Q: What is the starting design, and how does it sit on its target?

The target, an addiction module antidote protein from Actinomycetota: MDLSEKYKKFDAADYLKDLDDVAAFLEGALEDSLEDPTAVPHALGIIARSQNMSELARRVGMSRDGLYKALSTDGNPTWSTILKVTNALGLRFELHSVA

The starting antibody Fv: VH: EVQLQESGPSLVKPSQTLSLTCSVTGDSVALKRWSWIRKFPGNKLEYMGYIKYDGDTYYHPSLKSRISITRDTSKNQHYLQLSSVTTEDTATYYCANGNLQYWGEGTLVTVSA VL: DIVLTQSPATLSVTPGDSVSLSCRASQSVIALLHWYQQKSHESPRLLIKYVSLLESGIPSRFSGSGSGTDFTLSINSVETEDFGMYFCQQSRSSPKTFGGGTKLEIK

A: Every structure and binding outcome here is computed, not measured. Numbering is sequential along each chain; antibody residues are marked heavy or light, and all others are the target's.

The antibody straddles a target helix. At its acidic end, heavy Arg33 forms salt bridges with Asp32 and Glu35, while heavy Lys32 and heavy Tyr53 rest against Leu34. Light Ile30, Ala31, Leu32 and Tyr50 surround the target's Phe25, and light Tyr50 also hydrogen-bonds to Asp32. This design is the first parent.

Q: What happens with heavy p.Leu31Ala, p.Tyr53Phe and p.Gly98Asn plus light p.Leu32Phe?

A: Predicted affinity falls sharply, and the mutant has no reliable pose. In the parent, light Leu32 lies against target Phe25 and Gly28, where a rigid ring might not fit. The heavy replacements alter residues near Leu34 and Glu35, so the cause remains open.

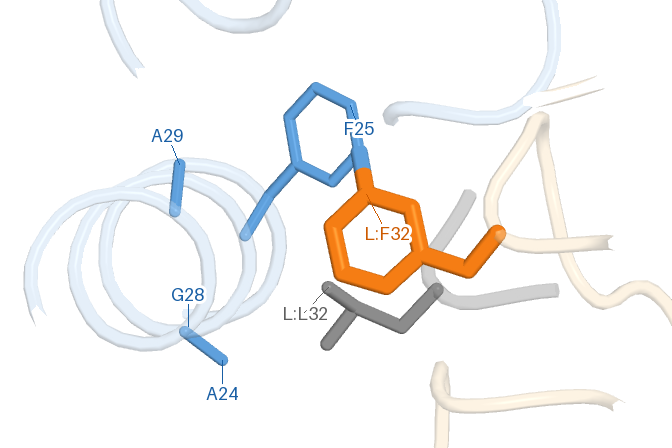
Light p.Leu32Phe near target Phe25 and Gly28, with the old side chain gray, the new one orange and target residues blue. These views use one predicted model apiece and draw its polar contacts as dashes; a bond that most other predictions lack is treated as absent in the text.

Q: What about heavy p.Lys32Gly alone?

A: It is predicted to boost binding. The lysine lay against target Leu34; glycine only grazes Leu34 and Glu35, but heavy Asn99 gains a backbone hydrogen bond to Glu35. Removing the side chain may let the neighboring loops settle closer. This mutant becomes the parent.

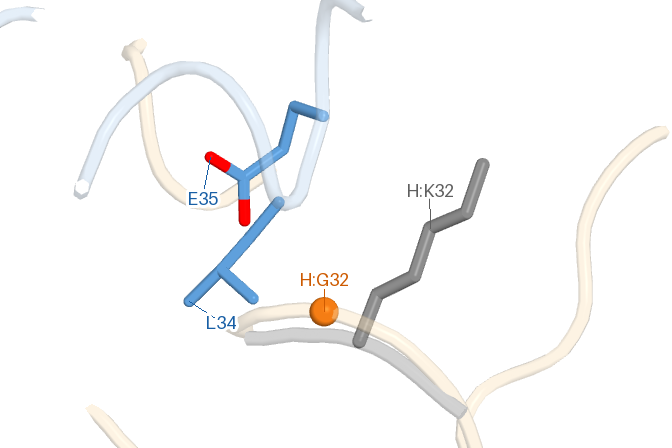
Heavy p.Lys32Gly beside target Leu34 and Glu35.

Q: And heavy p.Tyr53Phe and p.Asn99Gln with light p.Leu32Gly and p.Tyr50Lys?

A: The set is computed to be strongly unfavorable, with no dependable pose. Light Leu32 and Tyr50 both covered target Phe25, and glycine and lysine probably cover it poorly. Heavy Tyr53, against Leu34 and Val98, and heavy Asn99, against Asp32 and Glu35, could also contribute. The parent stays.

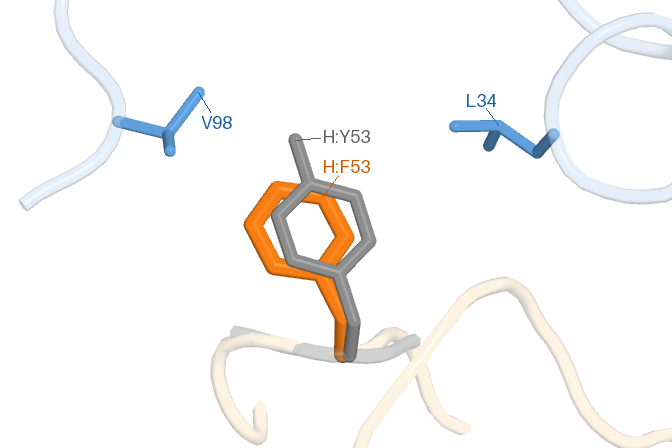
Heavy p.Tyr53Phe, overlaid on the parent's pose, near target Leu34 and Val98.

Q: How do heavy p.Arg33His and p.Gly98Asn fare with light p.Ile30Met and p.Leu32Phe?

A: They are predicted to diminish binding greatly, and no clear pose emerges. Heavy Arg33 pairs with target Glu31, Asp32 and Glu35 in the parent. Histidine, shorter and mostly neutral, is unlikely to do the same, though the other replacements may share the blame.

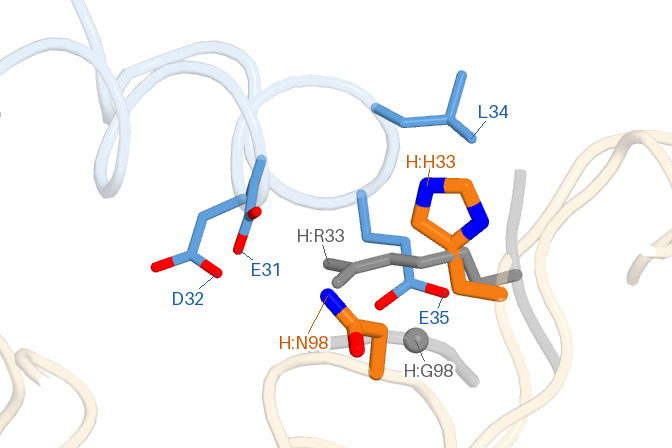
Heavy p.Arg33His and p.Gly98Asn near target Glu31, Asp32, Leu34 and Glu35.

Q: What comes of heavy p.Asn99Val with light p.Ser28Arg, p.Ile30Leu and p.Leu53Phe?

A: Predicted affinity rises. Light Ser28 had no stable contact, whereas arginine reaches a salt bridge with target Asp21 and a hydrogen bond to the Tyr15 backbone, despite the like charge of nearby Lys17. Light Leu30 adds Leu16 to its Asp21 contact, and light Phe53 keeps His42 while trading Thr73 for Ile46. Heavy Val99 loses the backbone bond to Glu35 but extends to Asp36. The wider grip plausibly helps, though no single replacement can be credited. All four pass into the new parent.

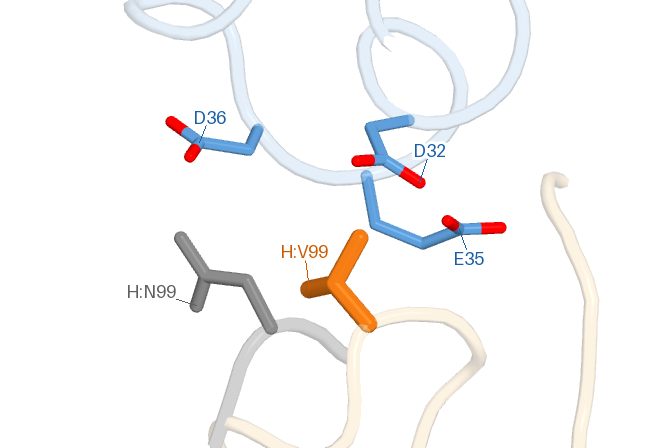
Heavy p.Asn99Val against target Asp32, Glu35 and Asp36.

Q: What follows from heavy p.Val99Ser with light p.Arg28Ser, p.Leu30Ile and p.Phe53Lys?

A: Here predicted affinity falls. Light Ser28 gives up arginine's bonds to target Tyr15 and Asp21, light Ile30 leaves Leu16 for Ala24, and light Lys53 keeps His42 but loses Ile46. Heavy Ser99 recovers the backbone bond to Glu35, apparently too little compensation.

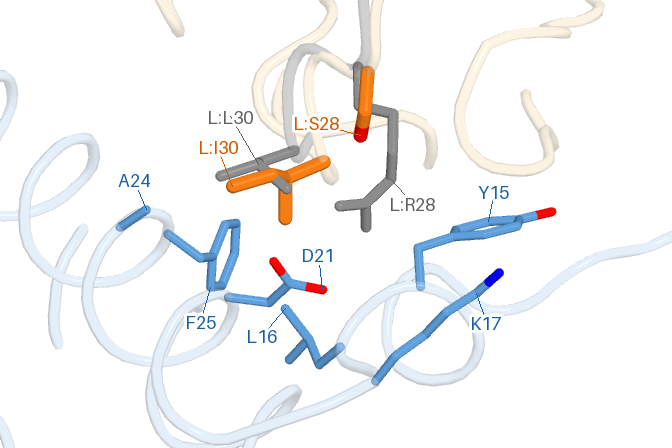
Light p.Leu30Ile and p.Arg28Ser near target Tyr15, Leu16, Lys17 and Asp21.

Q: And heavy p.Leu31Ile with light p.Arg28Ser, p.Leu30Ile and p.Phe53Lys?

A: This is computed to be highly unfavorable, leaving no trustworthy pose. The light replacements remove the same side chains as before, and heavy Leu31, which touched target Val98, now branches closer to its backbone. The contacts do not explain the steeper drop.

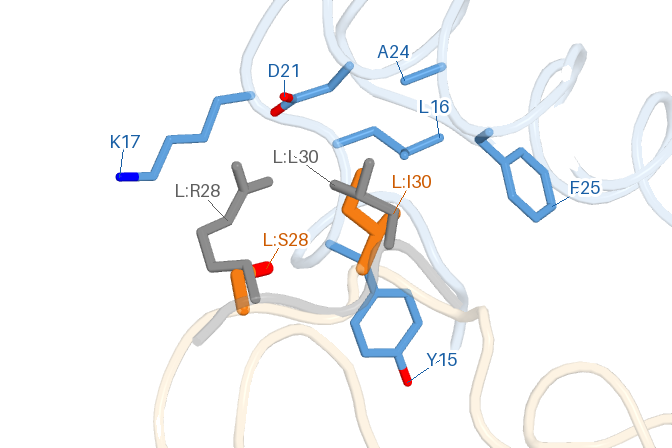
Light p.Leu30Ile and p.Arg28Ser, overlaid on the parent's pose, near target Tyr15, Leu16 and Asp21.

Q: What does light p.Lys49Thr do by itself?

A: Predicted affinity is essentially unchanged. This framework lysine had a salt bridge to target Asp36 and a hydrogen bond to Thr38; threonine merely brushes His42. Meanwhile light Tyr50 gains contact with Phe25, Ala29 and His42, which may offset the loss. The parent is retained.

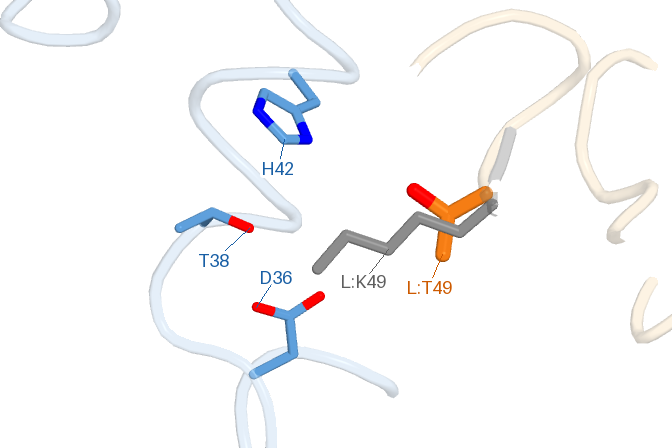
Light p.Lys49Thr near target Asp36, Thr38 and His42.

Q: What if light p.Lys49Thr comes with light p.Leu32Met, light p.Ser52Gln and heavy p.Leu31Ser?

A: The combination is computed to be favorable. Light Gln52 hydrogen-bonds to target Arg49, where the shorter serine held no lasting contact. Light Met32 keeps leucine's place on Phe25 and Gly28, and light Leu30 and Tyr50 now reach Phe25 too. Heavy Ser31 lets go of Val98, and light Thr49 again drops the bonds to Asp36 and Thr38. The new hydrogen bond and fuller cover of Phe25 are plausible causes, though neither is isolated. This mutant is now the parent.

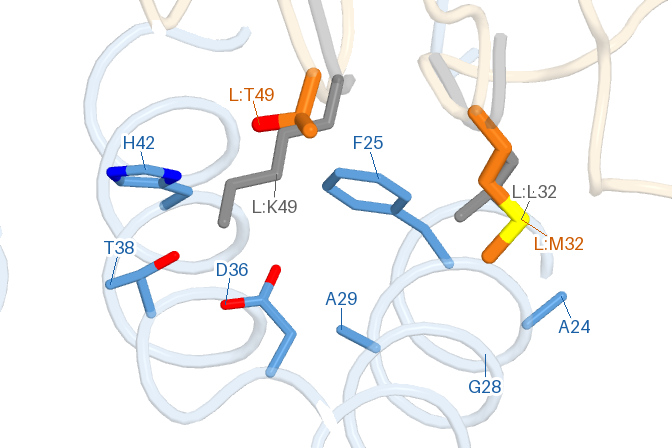
Light p.Leu32Met and p.Lys49Thr near target Phe25, Gly28, Asp36 and His42.

Q: What is the effect of heavy p.Asn97Arg?

A: Predicted affinity falls steeply, with no convincing pose. The asparagine scarcely touches target Glu35, so lost contacts do not explain it. Arginine might seem suited to an acidic neighbor, but its bulk may disturb the base of CDR-H3.

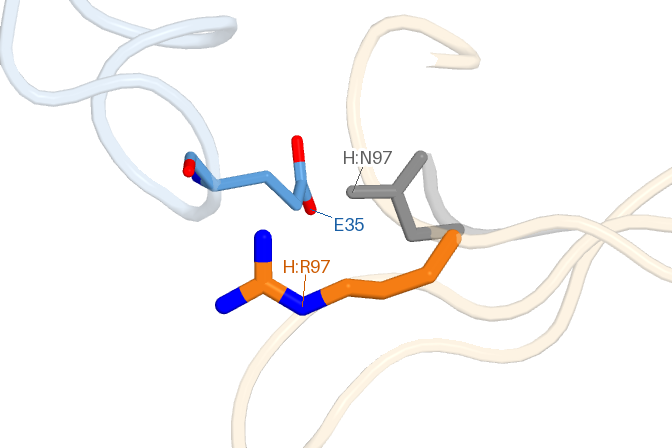
Heavy p.Asn97Arg, overlaid on the parent's pose, near target Glu35.

Q: And heavy p.Arg33Gly?

A: On its own it is predicted to diminish binding severely, and the pose becomes uncertain. Glycine can supply neither the salt bridges to target Glu31, Asp32 and Glu35 nor the side-chain packing on Leu34. The arginine therefore appears to be an anchor.

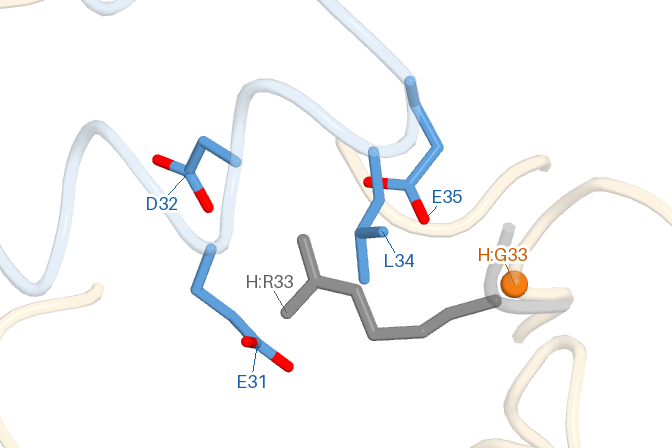
Heavy p.Arg33Gly, overlaid on the parent's pose, near target Glu31, Asp32, Leu34 and Glu35.

Q: How about heavy p.Arg33His and p.Lys52Arg with light p.Tyr50Phe and p.Ser91Gly?

A: Together they are computed to be very unfavorable, yielding no settled pose. Losing heavy Arg33 may suffice. Light Phe50 also lacks the hydroxyl for bonding to target Asp32, which light Ser91 only skims. Heavy position 52, paired with Glu31 in the parent, keeps its charge.

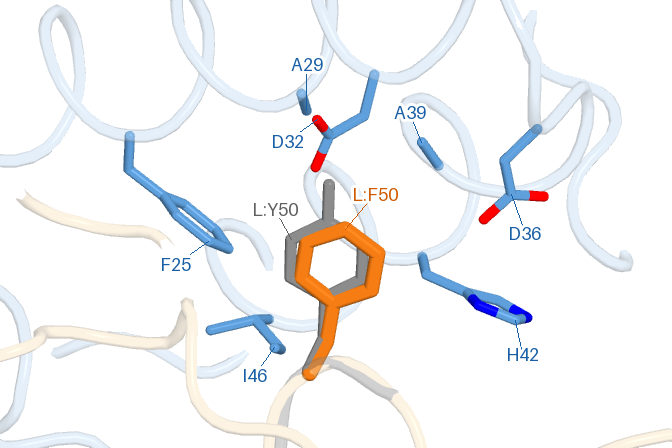
Light p.Tyr50Phe, overlaid on the parent's pose, near target Phe25, Ala29, Asp32 and Ala39.

Q: What happens with light p.Arg28Ser, p.Leu30Ile, p.Gln52Ala and p.Arg92His?

A: Predicted affinity falls a long way. Light Ser28 loses the bonds to target Asp21 and Tyr15, and light Ala52 cannot hydrogen-bond to Arg49. Light Ile30 keeps Leu16 and Phe25 but leaves Asp21 and Ala24, while light His92 loses a marginal touch on Ala24. Light Ala31 and Val51 also release Tyr15, suggesting that this whole edge loosens.

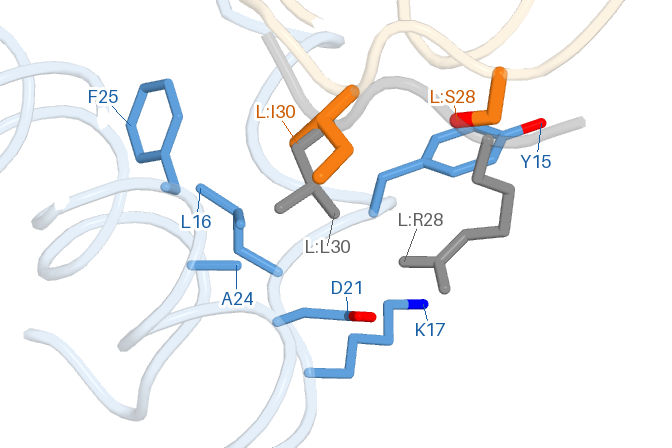
Light p.Leu30Ile and p.Arg28Ser near target Tyr15, Leu16, Asp21 and Phe25.

Q: And heavy p.Lys52Ala with light p.Val51Phe, p.Phe53Thr and p.Ser91Ala?

A: These are predicted to diminish binding markedly, without a credible pose. Heavy Ala52 cannot pair with target Glu31, light Thr53 offers less surface to His42 and Ile46, and light Phe51 may crowd Tyr15, where valine fitted. Their shares cannot be separated.

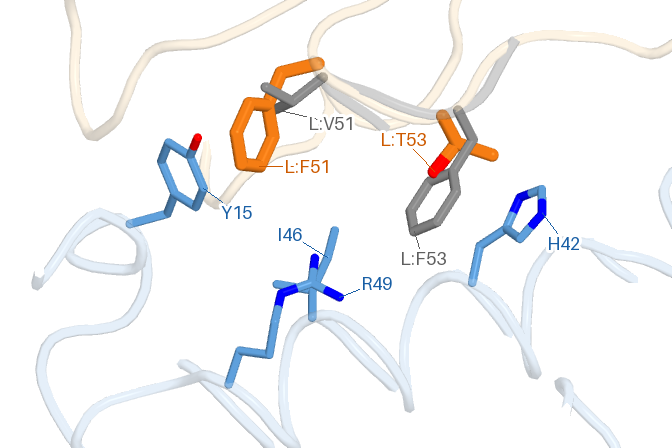
Light p.Phe53Thr and p.Val51Phe, overlaid on the parent's pose, near target Tyr15, His42 and Ile46.

Q: What about heavy p.Arg33Leu and p.Gly98Tyr with light p.Arg28Asn and p.Val51Pro?

A: Predicted affinity falls heavily, and no firm placement is found. Both arginines that paired with target acids become neutral, a likely cause. Heavy Tyr98 also adds bulk near Glu35, and light Pro51 could distort the loop beside Tyr15.

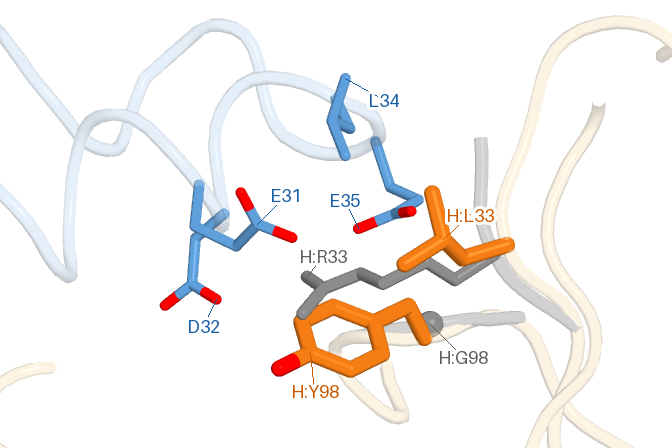
Heavy p.Arg33Leu and p.Gly98Tyr, overlaid on the parent's pose, near target Glu31, Asp32 and Glu35.

Q: How does the current parent take heavy p.Val99Ser with light p.Arg28Ser, p.Leu30Ile and p.Phe53Lys?

A: On this parent the set is computed to be strongly unfavorable. Light Ser28 again loses its hold, light Ile30 retains only target Asp21, and heavy Ser99 trades its packing for a backbone bond to Glu35. Light Lys53 gains a hydrogen bond to Thr38 but loses Ile46. The new polar bonds seem a poor exchange for that packing.

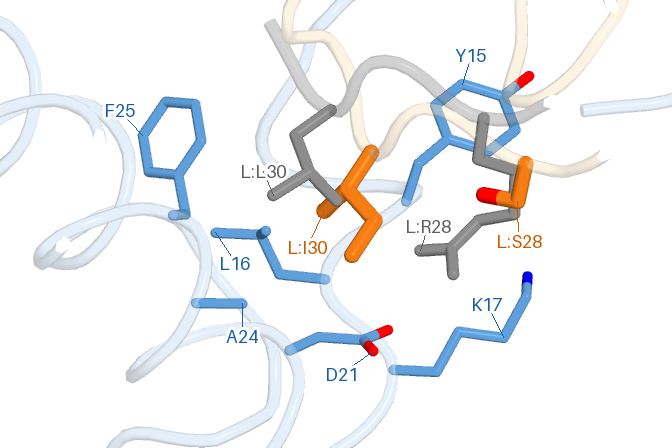
Light p.Leu30Ile and p.Arg28Ser near target Leu16, Asp21, Ala24 and Phe25.

Q: And heavy p.Val99Ser with light p.Arg28Ser, p.Leu30Ile and p.Met32Leu?

A: A large fall in affinity is predicted, even with light Phe53 kept. Light Leu32 matches methionine's contacts with target Phe25 and Gly28, so the trouble probably lies elsewhere. Light Ser28 disengages, light Ile30 holds only Ala24, and heavy Ser99 packs against Asp32 alone. Light Ala31, Val51 and Phe71 all leave Tyr15.

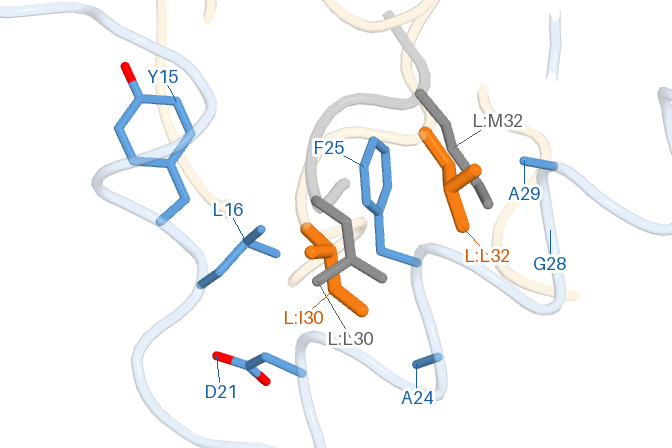
Light p.Leu30Ile and p.Met32Leu near target Leu16, Ala24, Phe25 and Gly28.

Q: What comes of heavy p.Arg33Tyr with light p.Arg28Ile, p.Tyr50Phe and p.Gln52Ile?

A: They are predicted to diminish binding drastically, leaving the pose unresolved. Each removes a charged or hydrogen-bonding group, which had served the target's acidic cluster, Asp21, Asp32 and Arg49 respectively. Greasier side chains presumably cannot satisfy those partners.

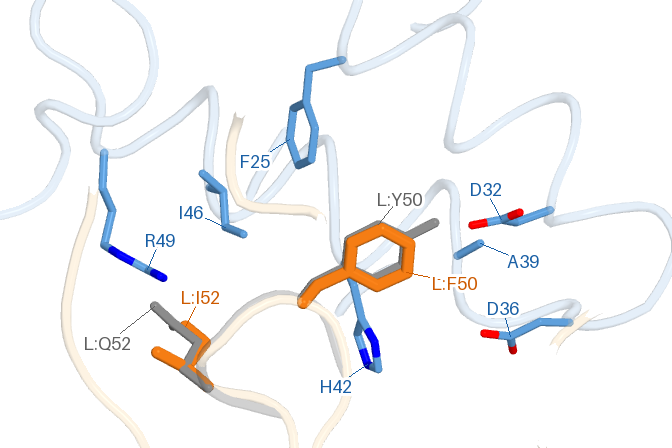
Light p.Tyr50Phe and p.Gln52Ile, overlaid on the parent's pose, near target Phe25, Asp32 and Arg49.

Q: Which design comes out best?

A: The standing parent, which carries heavy p.Leu31Ser, p.Lys32Gly and p.Asn99Val with light p.Ser28Arg, p.Ile30Leu, p.Leu32Met, p.Lys49Thr, p.Ser52Gln and p.Leu53Phe. Its predicted binding is far better than the start's, and its modelled interface is moderately confident.

Its sequences: VH: EVQLQESGPSLVKPSQTLSLTCSVTGDSVASGRWSWIRKFPGNKLEYMGYIKYDGDTYYHPSLKSRISITRDTSKNQHYLQLSSVTTEDTATYYCANGVLQYWGEGTLVTVSA VL: DIVLTQSPATLSVTPGDSVSLSCRASQRVLAMLHWYQQKSHESPRLLITYVQFLESGIPSRFSGSGSGTDFTLSINSVETEDFGMYFCQQSRSSPKTFGGGTKLEIK

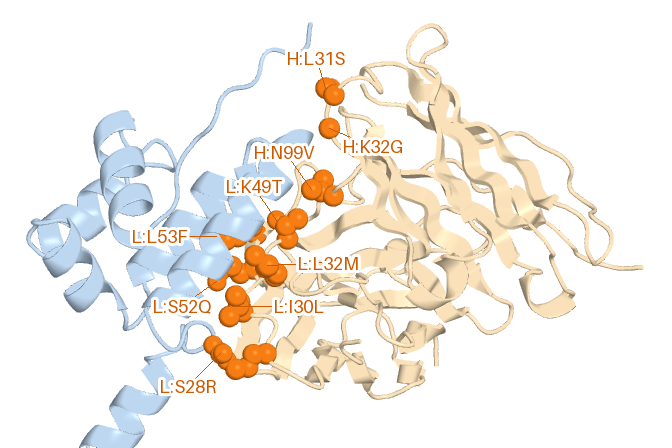
The final complex, target pale blue and antibody pale orange, with side chains that differ from the start as orange spheres.

Q: What does this target want from a binder?

A: The predictions favor positive charge at the target's Glu31, Asp32 and Glu35, above all from heavy Arg33, with heavy Lys52 alongside. Nearby, they prefer glycine to lysine at heavy position 32, and the best design sets heavy Tyr53 on Leu34 and heavy Val99 along the acidic stretch.

They also favor hydrophobic cover on Phe25 from light Leu30, Ala31, Met32 and Tyr50, whose hydroxyl serves Asp32. At the edges, they favor light Arg28 reaching Asp21 and the Tyr15 backbone, light Val51 against Tyr15, light Phe53 on His42 and Ile46, and light Gln52 reaching Arg49, although the evidence for these comes from grouped replacements. The salt bridge from light Lys49 appears dispensable.

They argue against removing heavy Arg33, putting arginine at heavy position 97, or pairing light Ser28 with light Ile30 once the longer reach is in place. An acidic surface seems to reward positive charge only where the side chain fits.